Client: My nanobody covers a surface of strands and neighbouring loops on the DUF5666 domain-containing protein from Lacibacter.

Target sequence: MKPLFIPLLISFLFLGLTSRSQSVTEKDFRLMIDGKIYSDTVNLITVSDLLKMKTVTVNFTWINVKSLVIYYQPAFCEASIQRCTTNILCNDAKDLTKKMKPGDIVGISADEAVNRQGVKVYIKEVFFRIK

Starting nanobody: QVQLVESGGGSVQAGGSLRLSCAASGYTESQFLMAWFRQAPGKGDERVAVILTRIGFTNYADSVKGRFTISQDNAKNTVYLQMNSLKPEDTALYYCASAPNIRSFLDGPNWGQGTQVTVSS

Here is the predicted structure of the unmutated complex.
């Protein structure tokens, strides 16, 4: 009699139901740039500091960022994009960043990111306004 | 699935004003990027104005800067284009586009069908 109920009590202590049933949805995913989470509104930054950025990851380690897309919206010109083929901000992106002026917008996002099962997921972009 | 419906087009004399609306419905995700485009007879599409709604950034084509204003109503799923000091050159089919994020915009935004604006001399 007792062994049957002891496993159930142990299962109660493993209330993984609370973490699994509620835990993580796409709204919980945040980009990290060099380990830092930025505001989901707009972040003021200099071109110099933006150029120092290297690695884009997610606040949940099982989400794999496979590629990046960077959005460049100058205040007075048409927007453009640059893709990077890894989670590392590439030289072509840095070349466009160097051209940005105060008031311009730079957006960094995952072009492709996947969960453990290889299913594509969305992560909210990080936006910077050049100061 | 987001559906976009434009309204507020019509005929007006030069110097007049119109306010266009783009109502978004059926969306399950916030529309982060919304834009107004226009197509004049015999011309390609022109991006007139854009709003990045999460961050409040707006941008305008040189041809409309200072005369047109894009805005969003916090209480409605609607983006507006206030068009002042209208010129005959502003005559076009005006239509809106939206996307929940940059990647979706690049893959293809949601398009409205458009509203005609005619400005007579």
């Amino acid at each position: 009699m007792k062994p049957l109920f002891i496993p159930l009590l142990i299962s109660f202590l493993f209330l993984g139901l609370t973490s699994r049933s509620q835990s993580v949805t796409e709204k919980d995913f945040r980009l990290m740039i060099d380990g830092k989470i930025y505001s989901d509104t707009v972040n003021l930054i200099t071109v110099s500091d933006l150029l120092k950025m290297k690695t884009v990851t997610v606040n949940f380690t099982w989400i794999n960022v496979k590629s990046l897309v960077i959005y460049y919206q100058p205040a007075f010109c048409e927007a453009s994009i640059q893709r990077c083929t890894t989670n590392i901000l590439c030289n072509d992106a840095k070349d466009l960043t160097k051209k940005m002026k105060p008031g311009d917008i730079v957006g960094i996002s995952a072009d492709e990111a996947v969960n453990r099962q290889g299913v594509k997921v969305y992560i909210k972009e990080v936006f910077f306004r050049i100061k | 699935q987001v559906q976009l419906v434009e309204s507020g087009g019509g005929s007006v004399q030069a110097g007049g004003s119109l306010r266009l609306s783009c109502a978004a419905s059926g969306y399950t995700e916030s529309q982060f990027l919304m834009a107004w485009f226009r197509q004049a007879p015999g011309k390609g599409d022109e991006r007139v104005a854009v709003i990045l709604t999460r961050i409040g950034f707006t941008n305008y084509a040189d041809s409309v800067k200072g005369r047109f204003t894009i805005s969003q109503d916090n209480a409605k799923n609607t983006v507006y284009l206030q068009m002042n000091s209208l010129k005959p050159e502003d005559t076009a089919l005006y239509y809106c586009a939206s996307a929940p994020n940059i990647r979706s915009f690049l893959d293809g935004p949601n398009w409205g069908q458009g509203t005609q604006v005619t400005v007579s001399s």

Consultant: All structures and binding outcomes here are computed, not measured. Numbering runs sequentially along each chain, without an antibody scheme. Each candidate edits the baseline, the best binder so far, and replaces it only if predicted to bind better.

Client: Does binding rise after Thr53Ile and Ile55Phe?

Consultant: No, it is predicted to fall. CDR2 position 53 makes no steady contact either way. Phe55 gains a backbone hydrogen bond to target Arg129 but loses Ile55's packing on target Thr41 and Ile105, while binder Arg54 loses hydrogen bonds. The ring may fit poorly.

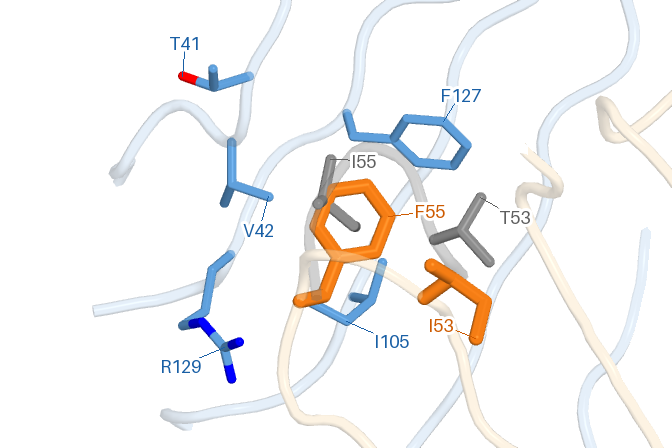
Ile55Phe and Thr53Ile near target Thr41, Val42, Ile105, Phe127 and Arg129, with old side chains gray, new ones orange and target residues blue. Throughout, dashed lines are the polar contacts of just the one model drawn; the text counts only contacts that most of the models share.

Client: True or false: Ser30Asn with Pro109Leu makes a weaker binder.

Consultant: False, predicted binding strengthens, making this the baseline. Neither position, in CDR1 and CDR3 respectively, holds a steady contact before or after. Binder Ile102 and Phe105 gain packing on target Gly107 and Tyr71, so the benefit may be indirect.

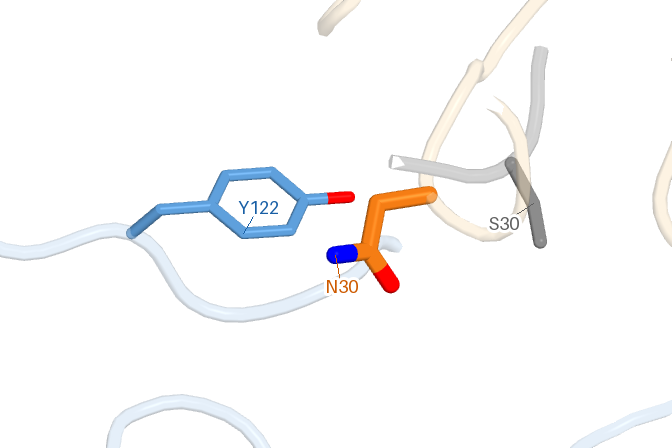
Ser30Asn near target Tyr122.

Client: Is binding impaired by Gln31Ile and Phe105Leu?

Consultant: Not at all; it is enhanced in the prediction, and both edits join the baseline. Position 31 still lacks steady contact, and CDR3's Leu105 packs against target Tyr71 and Ile81 as phenylalanine did. The contacts don't explain the gain.

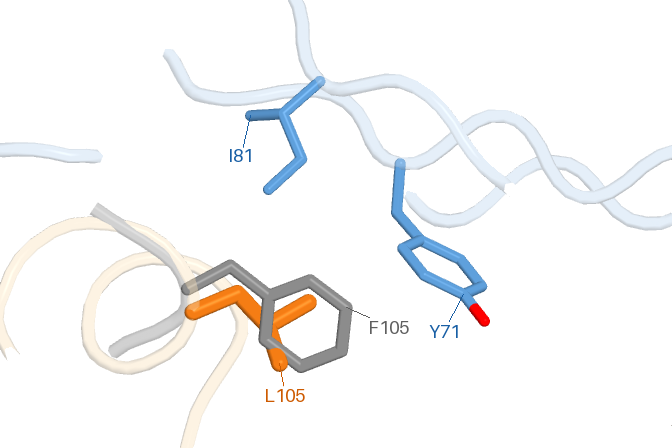
Phe105Leu beside target Tyr71 and Ile81.

Client: Do Leu52Phe and Arg54Tyr weaken the interaction?

Consultant: Yes, greatly, in the prediction, which yields no reliable placement. In baseline CDR2, Leu52 rests on target Tyr71 and Phe127, while Arg54 forms a salt bridge with target Glu125. Tyrosine cannot supply that charge, and phenylalanine may crowd the site.

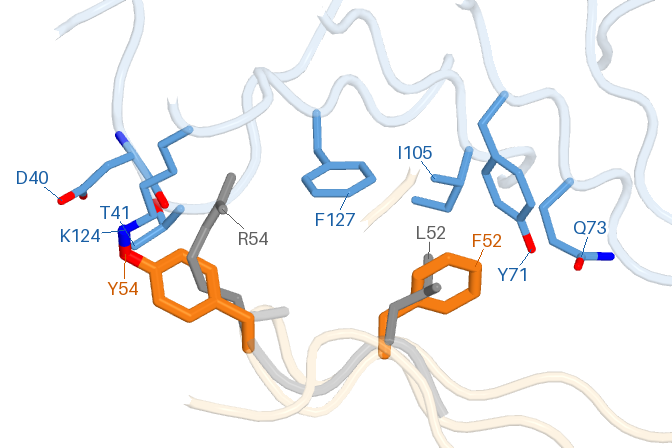
Leu52Phe and Arg54Tyr with target Asp40, Tyr71 and Phe127.

Client: What consequence do Phe32Val and Leu106Val have?

Consultant: Predicted binding becomes much weaker, and the binder shifts. CDR1's Phe32 spans target Tyr71, Glu125 and Phe127, whereas valine misses Tyr71. CDR3 position 106 keeps touching target Ile81, so the lost ring is the likelier cause.

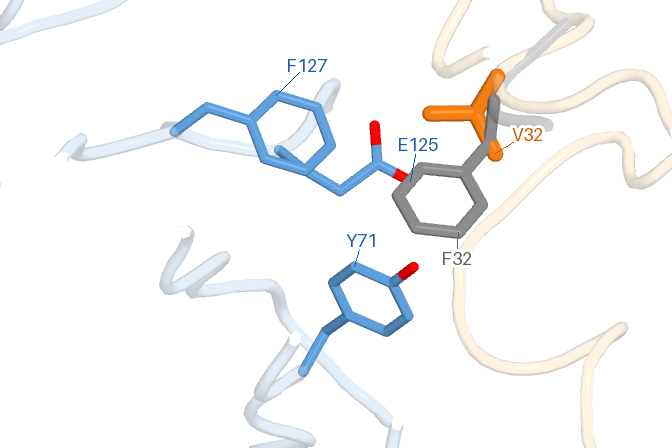
Phe32Val beside target Tyr71, Glu125 and Phe127.

Client: Classify Leu52Trp with Ile55Gln: enhancing, neutral or detrimental?

Consultant: Severely detrimental to predicted affinity, leaving no trustworthy pose. Tryptophan may be too bulky for leucine's place, and polar glutamine seems ill suited to replacing Ile55 against greasy target Val42, Ile105 and Phe127.

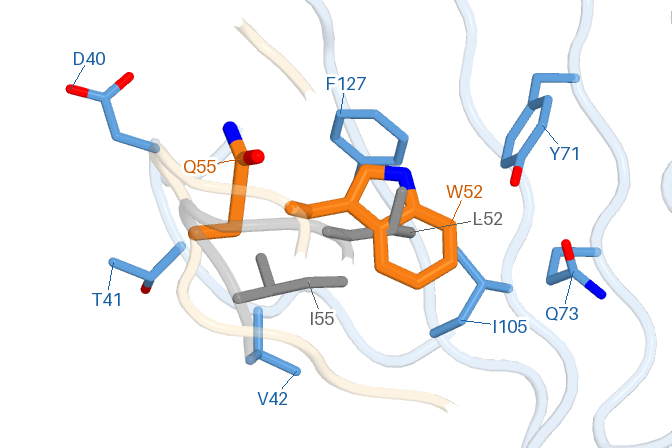
Leu52Trp and Ile55Gln with target Val42, Tyr71, Ile105 and Phe127.

Client: Does binding rise after Leu52Tyr and Arg103Glu?

Consultant: No, predicted binding falls steeply. Tyr52 adds hydrogen bonds to target Tyr71 and Gln73, but the binder moves. CDR3's Arg103 forms a salt bridge with target Asp111; glutamate only grazes that acid and probably repels it.

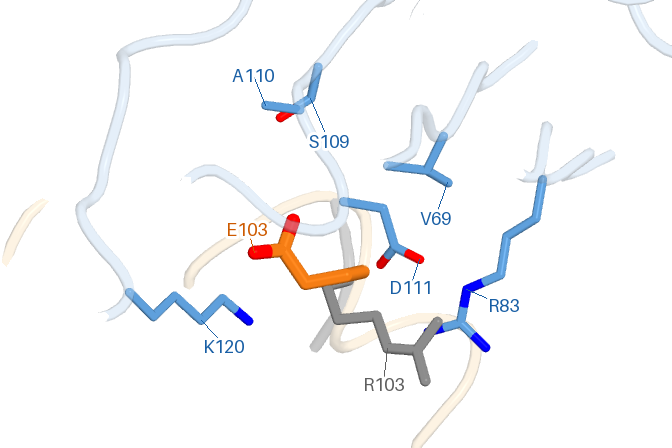
Arg103Glu near target Arg83, Asp111 and Lys120.

Client: True or false: Leu33Gln with Phe57Leu makes a weaker binder.

Consultant: True, as predicted. Position 33 only brushes target Tyr71 either way. CDR2's Phe57 covers target Gln73 and Ile105, but leucine keeps just Ile105, and binder Asn59 loses its contacts as the pose moves. A broad ring may brace this loop.

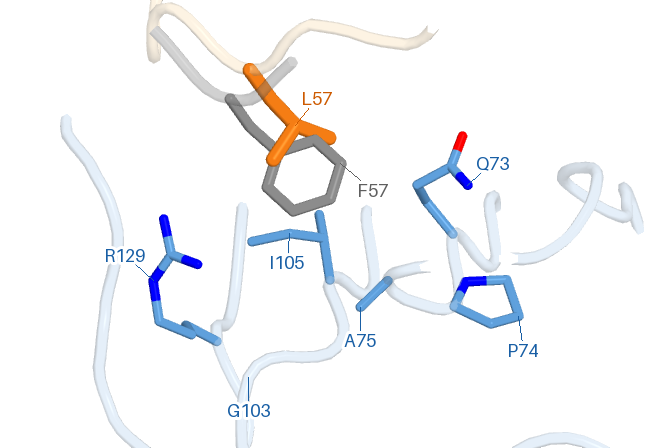
Phe57Leu beside target Gln73 and Ile105.

Client: Is binding impaired by Phe57Leu and Ile102Leu?

Consultant: Yes, heavily, in the prediction. Leu57 keeps both neighbours here. CDR3 position 102 retains target Val69 and Tyr71 but trades Gly107 and Ser109 for Glu125 as the binder shifts. Isoleucine's branching may fit those strands better.

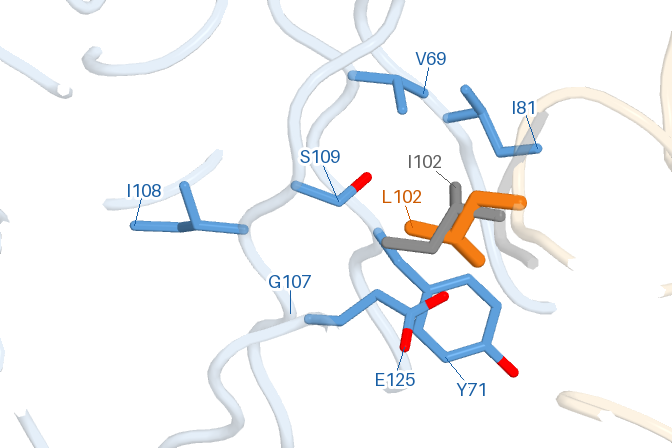
Ile102Leu among target Val69, Tyr71, Gly107, Ser109 and Glu125.

Client: Do Phe32Gln and Arg103Tyr weaken the interaction?

Consultant: Yes, the modelled interaction weakens sharply. Gln32 gives up the ring's packing, and Tyr103 lies on target Val69 instead of pairing with Asp111. Either loss could explain the displaced binder.

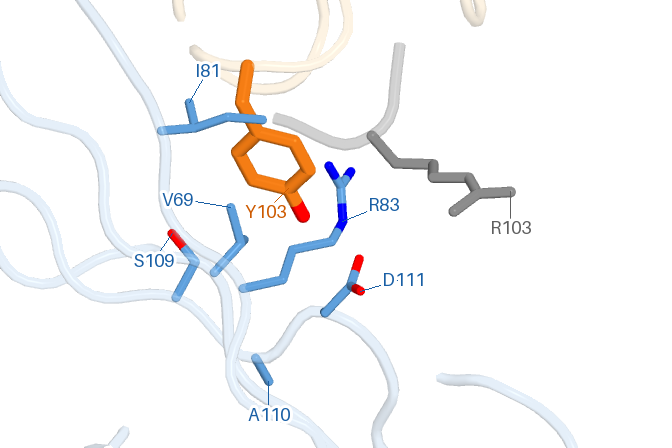
Arg103Tyr near target Val69 and Asp111, with the old binder overlaid on the new pose.

Client: What consequence do Phe57Trp and Leu105Tyr have?

Consultant: Binding is expected to weaken. Trp57 keeps phenylalanine's partners, though binder Asn59 slips off target Gln73. Tyr105 retains target Ile81 but exchanges Tyr71 for Ala79. Extra bulk seems unhelpful in this pairing.

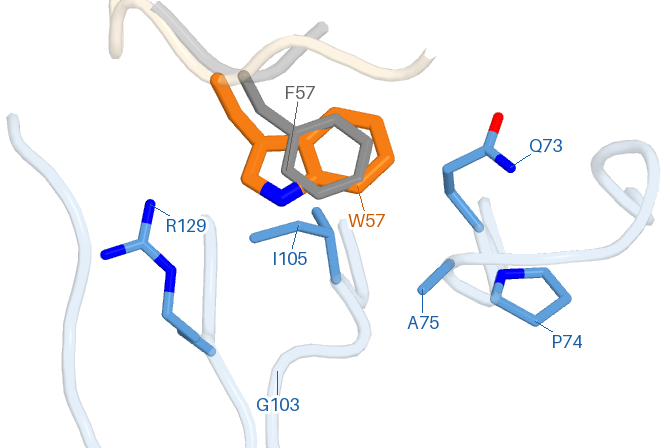
Phe57Trp beside target Gln73 and Ile105.

Client: How would you classify Arg54Gly with Leu106Val?

Consultant: Strongly detrimental to predicted affinity. Glycine forfeits Arg54's salt bridge, its packing on target Phe127 and its hydrogen bonds to the target backbone at Asp40 and Glu125. The binder slides, perhaps for lack of that anchor, and Val106 leaves target Ile81 for Val69 and Arg83.

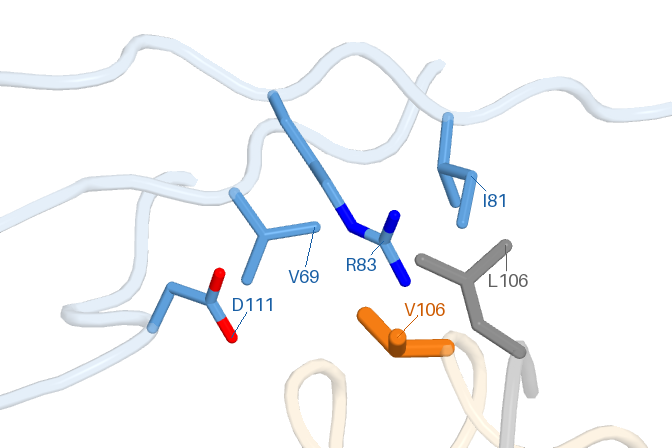
Leu106Val near target Val69, Ile81 and Arg83.

Client: Does binding rise after Phe32Leu and Leu106Met?

Consultant: No, it falls in the prediction. Met106 extends beyond target Ile81 to Val69 and Arg83, but Leu32 keeps only target Phe127. Greasiness alone may not replace the ring's reach.

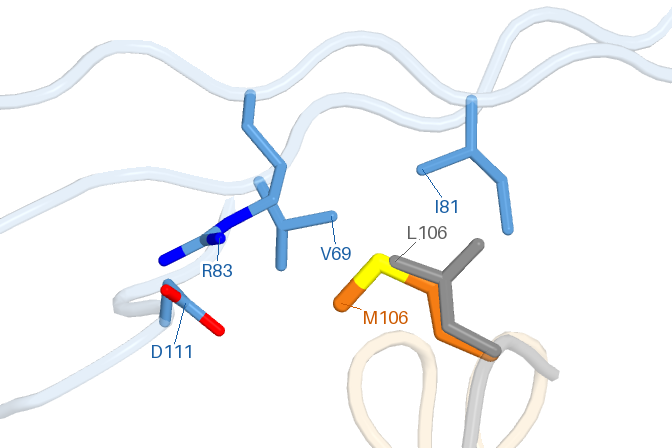
Leu106Met beside target Val69, Ile81 and Arg83.

Client: True or false: Glu29Gln with Asn59Tyr makes a weaker binder.

Consultant: False; predicted binding barely shifts, so the baseline stays. Gln29 loses CDR1's salt bridge to target Lys27. Tyr59 trades a hydrogen bond to target Ala75's backbone for packing on Phe76 and Cys77. These changes may cancel, or each may matter little.

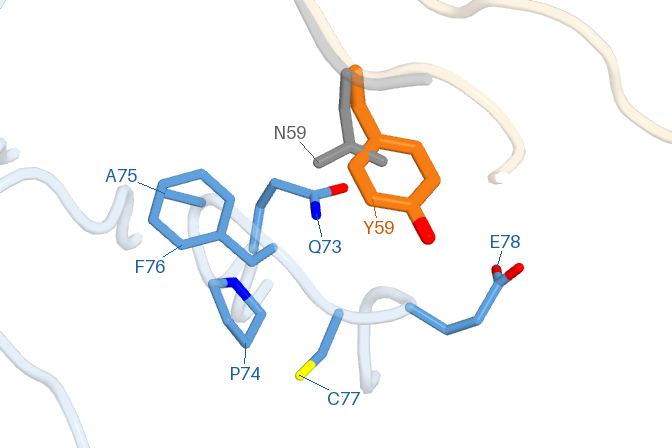
Asn59Tyr beside target Gln73, Ala75, Phe76 and Cys77.

Client: Is binding impaired by Phe32Asp and Arg54Ser?

Consultant: Yes, the predicted impairment is large. Asp32 replaces aromatic packing with a negative charge near target Glu125, while short Ser54 loses the salt bridge to that same acid. Repulsion plausibly adds to the lost contacts.

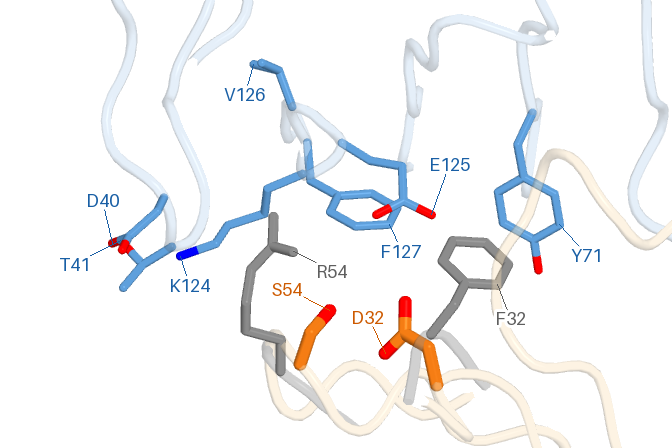
Phe32Asp and Arg54Ser near target Tyr71, Glu125 and Phe127.

Client: Do Leu52Glu and Leu106Met weaken the interaction?

Consultant: Yes, drastically by prediction, with no dependable pose. Methionine appears earlier in a docked candidate, so suspicion falls on Glu52, which would bury a charge against target Tyr71 and Phe127.

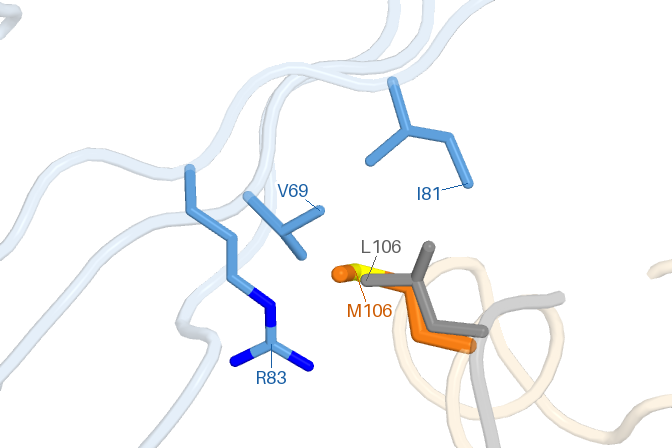
Leu106Met with target Val69, Ile81 and Arg83.

Client: What consequence do Glu29Ser and Ile55Phe have?

Consultant: Computed binding becomes far weaker. Ser29 loses target Lys27, and Phe55 again misses target Thr41 and Ile105 as the binder moves. Since the Gln29 candidate holds up without that salt bridge, I suspect the ring more.

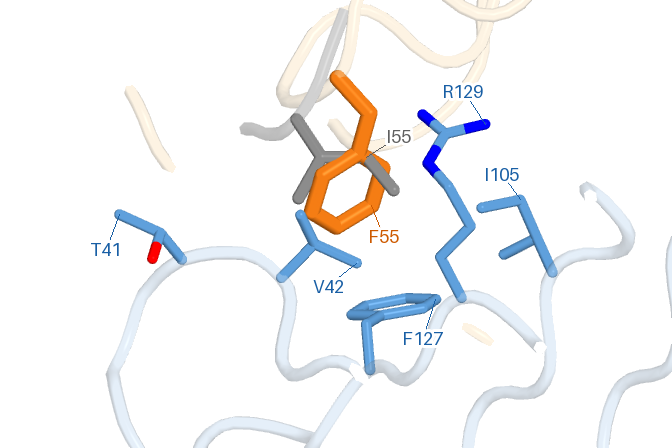
Ile55Phe near target Thr41, Val42, Ile105 and Phe127.

Client: And how do you classify Asn59Asp with Leu106Ile?

Consultant: Detrimental to predicted affinity. Ile106 still meets target Ile81, but the pose shifts and Asp59 loses the hydrogen bond to target Ala75. Aspartate lacks asparagine's hydrogen-bond donor and, unlike tyrosine, adds little packing, which may explain the drop.

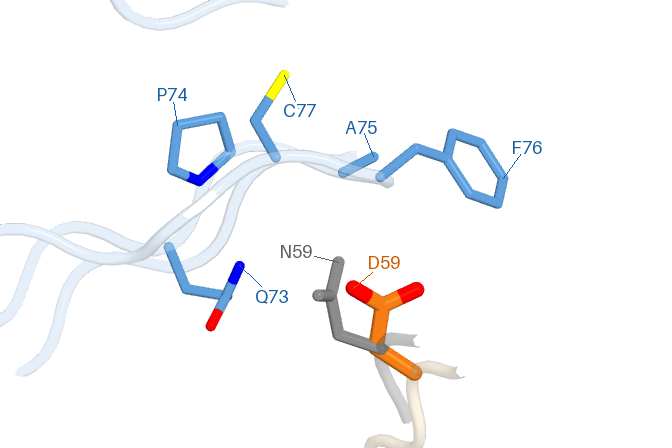
Asn59Asp near target Gln73, Ala75, Phe76 and Cys77.

Client: Which design comes out best?

Consultant: The baseline carrying Ser30Asn, Gln31Ile, Phe105Leu and Pro109Leu. Its modelled interface is confident, and it is predicted to bind far better than the start.

Its sequence: QVQLVESGGGSVQAGGSLRLSCAASGYTENIFLMAWFRQAPGKGDERVAVILTRIGFTNYADSVKGRFTISQDNAKNTVYLQMNSLKPEDTALYYCASAPNIRSLLDGLNWGQGTQVTVSS

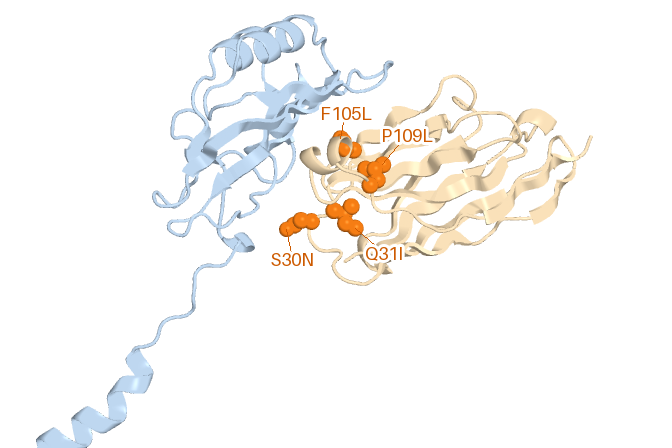
The final complex, with target pale blue, binder pale orange and side chains differing from the start as orange spheres.

Client: What does this target want from a binder?

Consultant: Edits come in pairs, so individual preferences are inferences. The predictions favor close hydrophobic packing around target Tyr71, Ile105 and Phe127: phenylalanine at binder positions 32 and 57, leucine at 52, and isoleucine at 55 and 102. Binder leucines 105 and 106 cover target Ile81, and arginines 54 and 103 pair with target Glu125 and Asp111. Binder positions 29 and 59 look more flexible, at least as glutamine and tyrosine together.

The predictions disfavor rings at binder 52 and 55, smaller side chains at 32, acids at 32, 52, 59 and 103, and losing either arginine.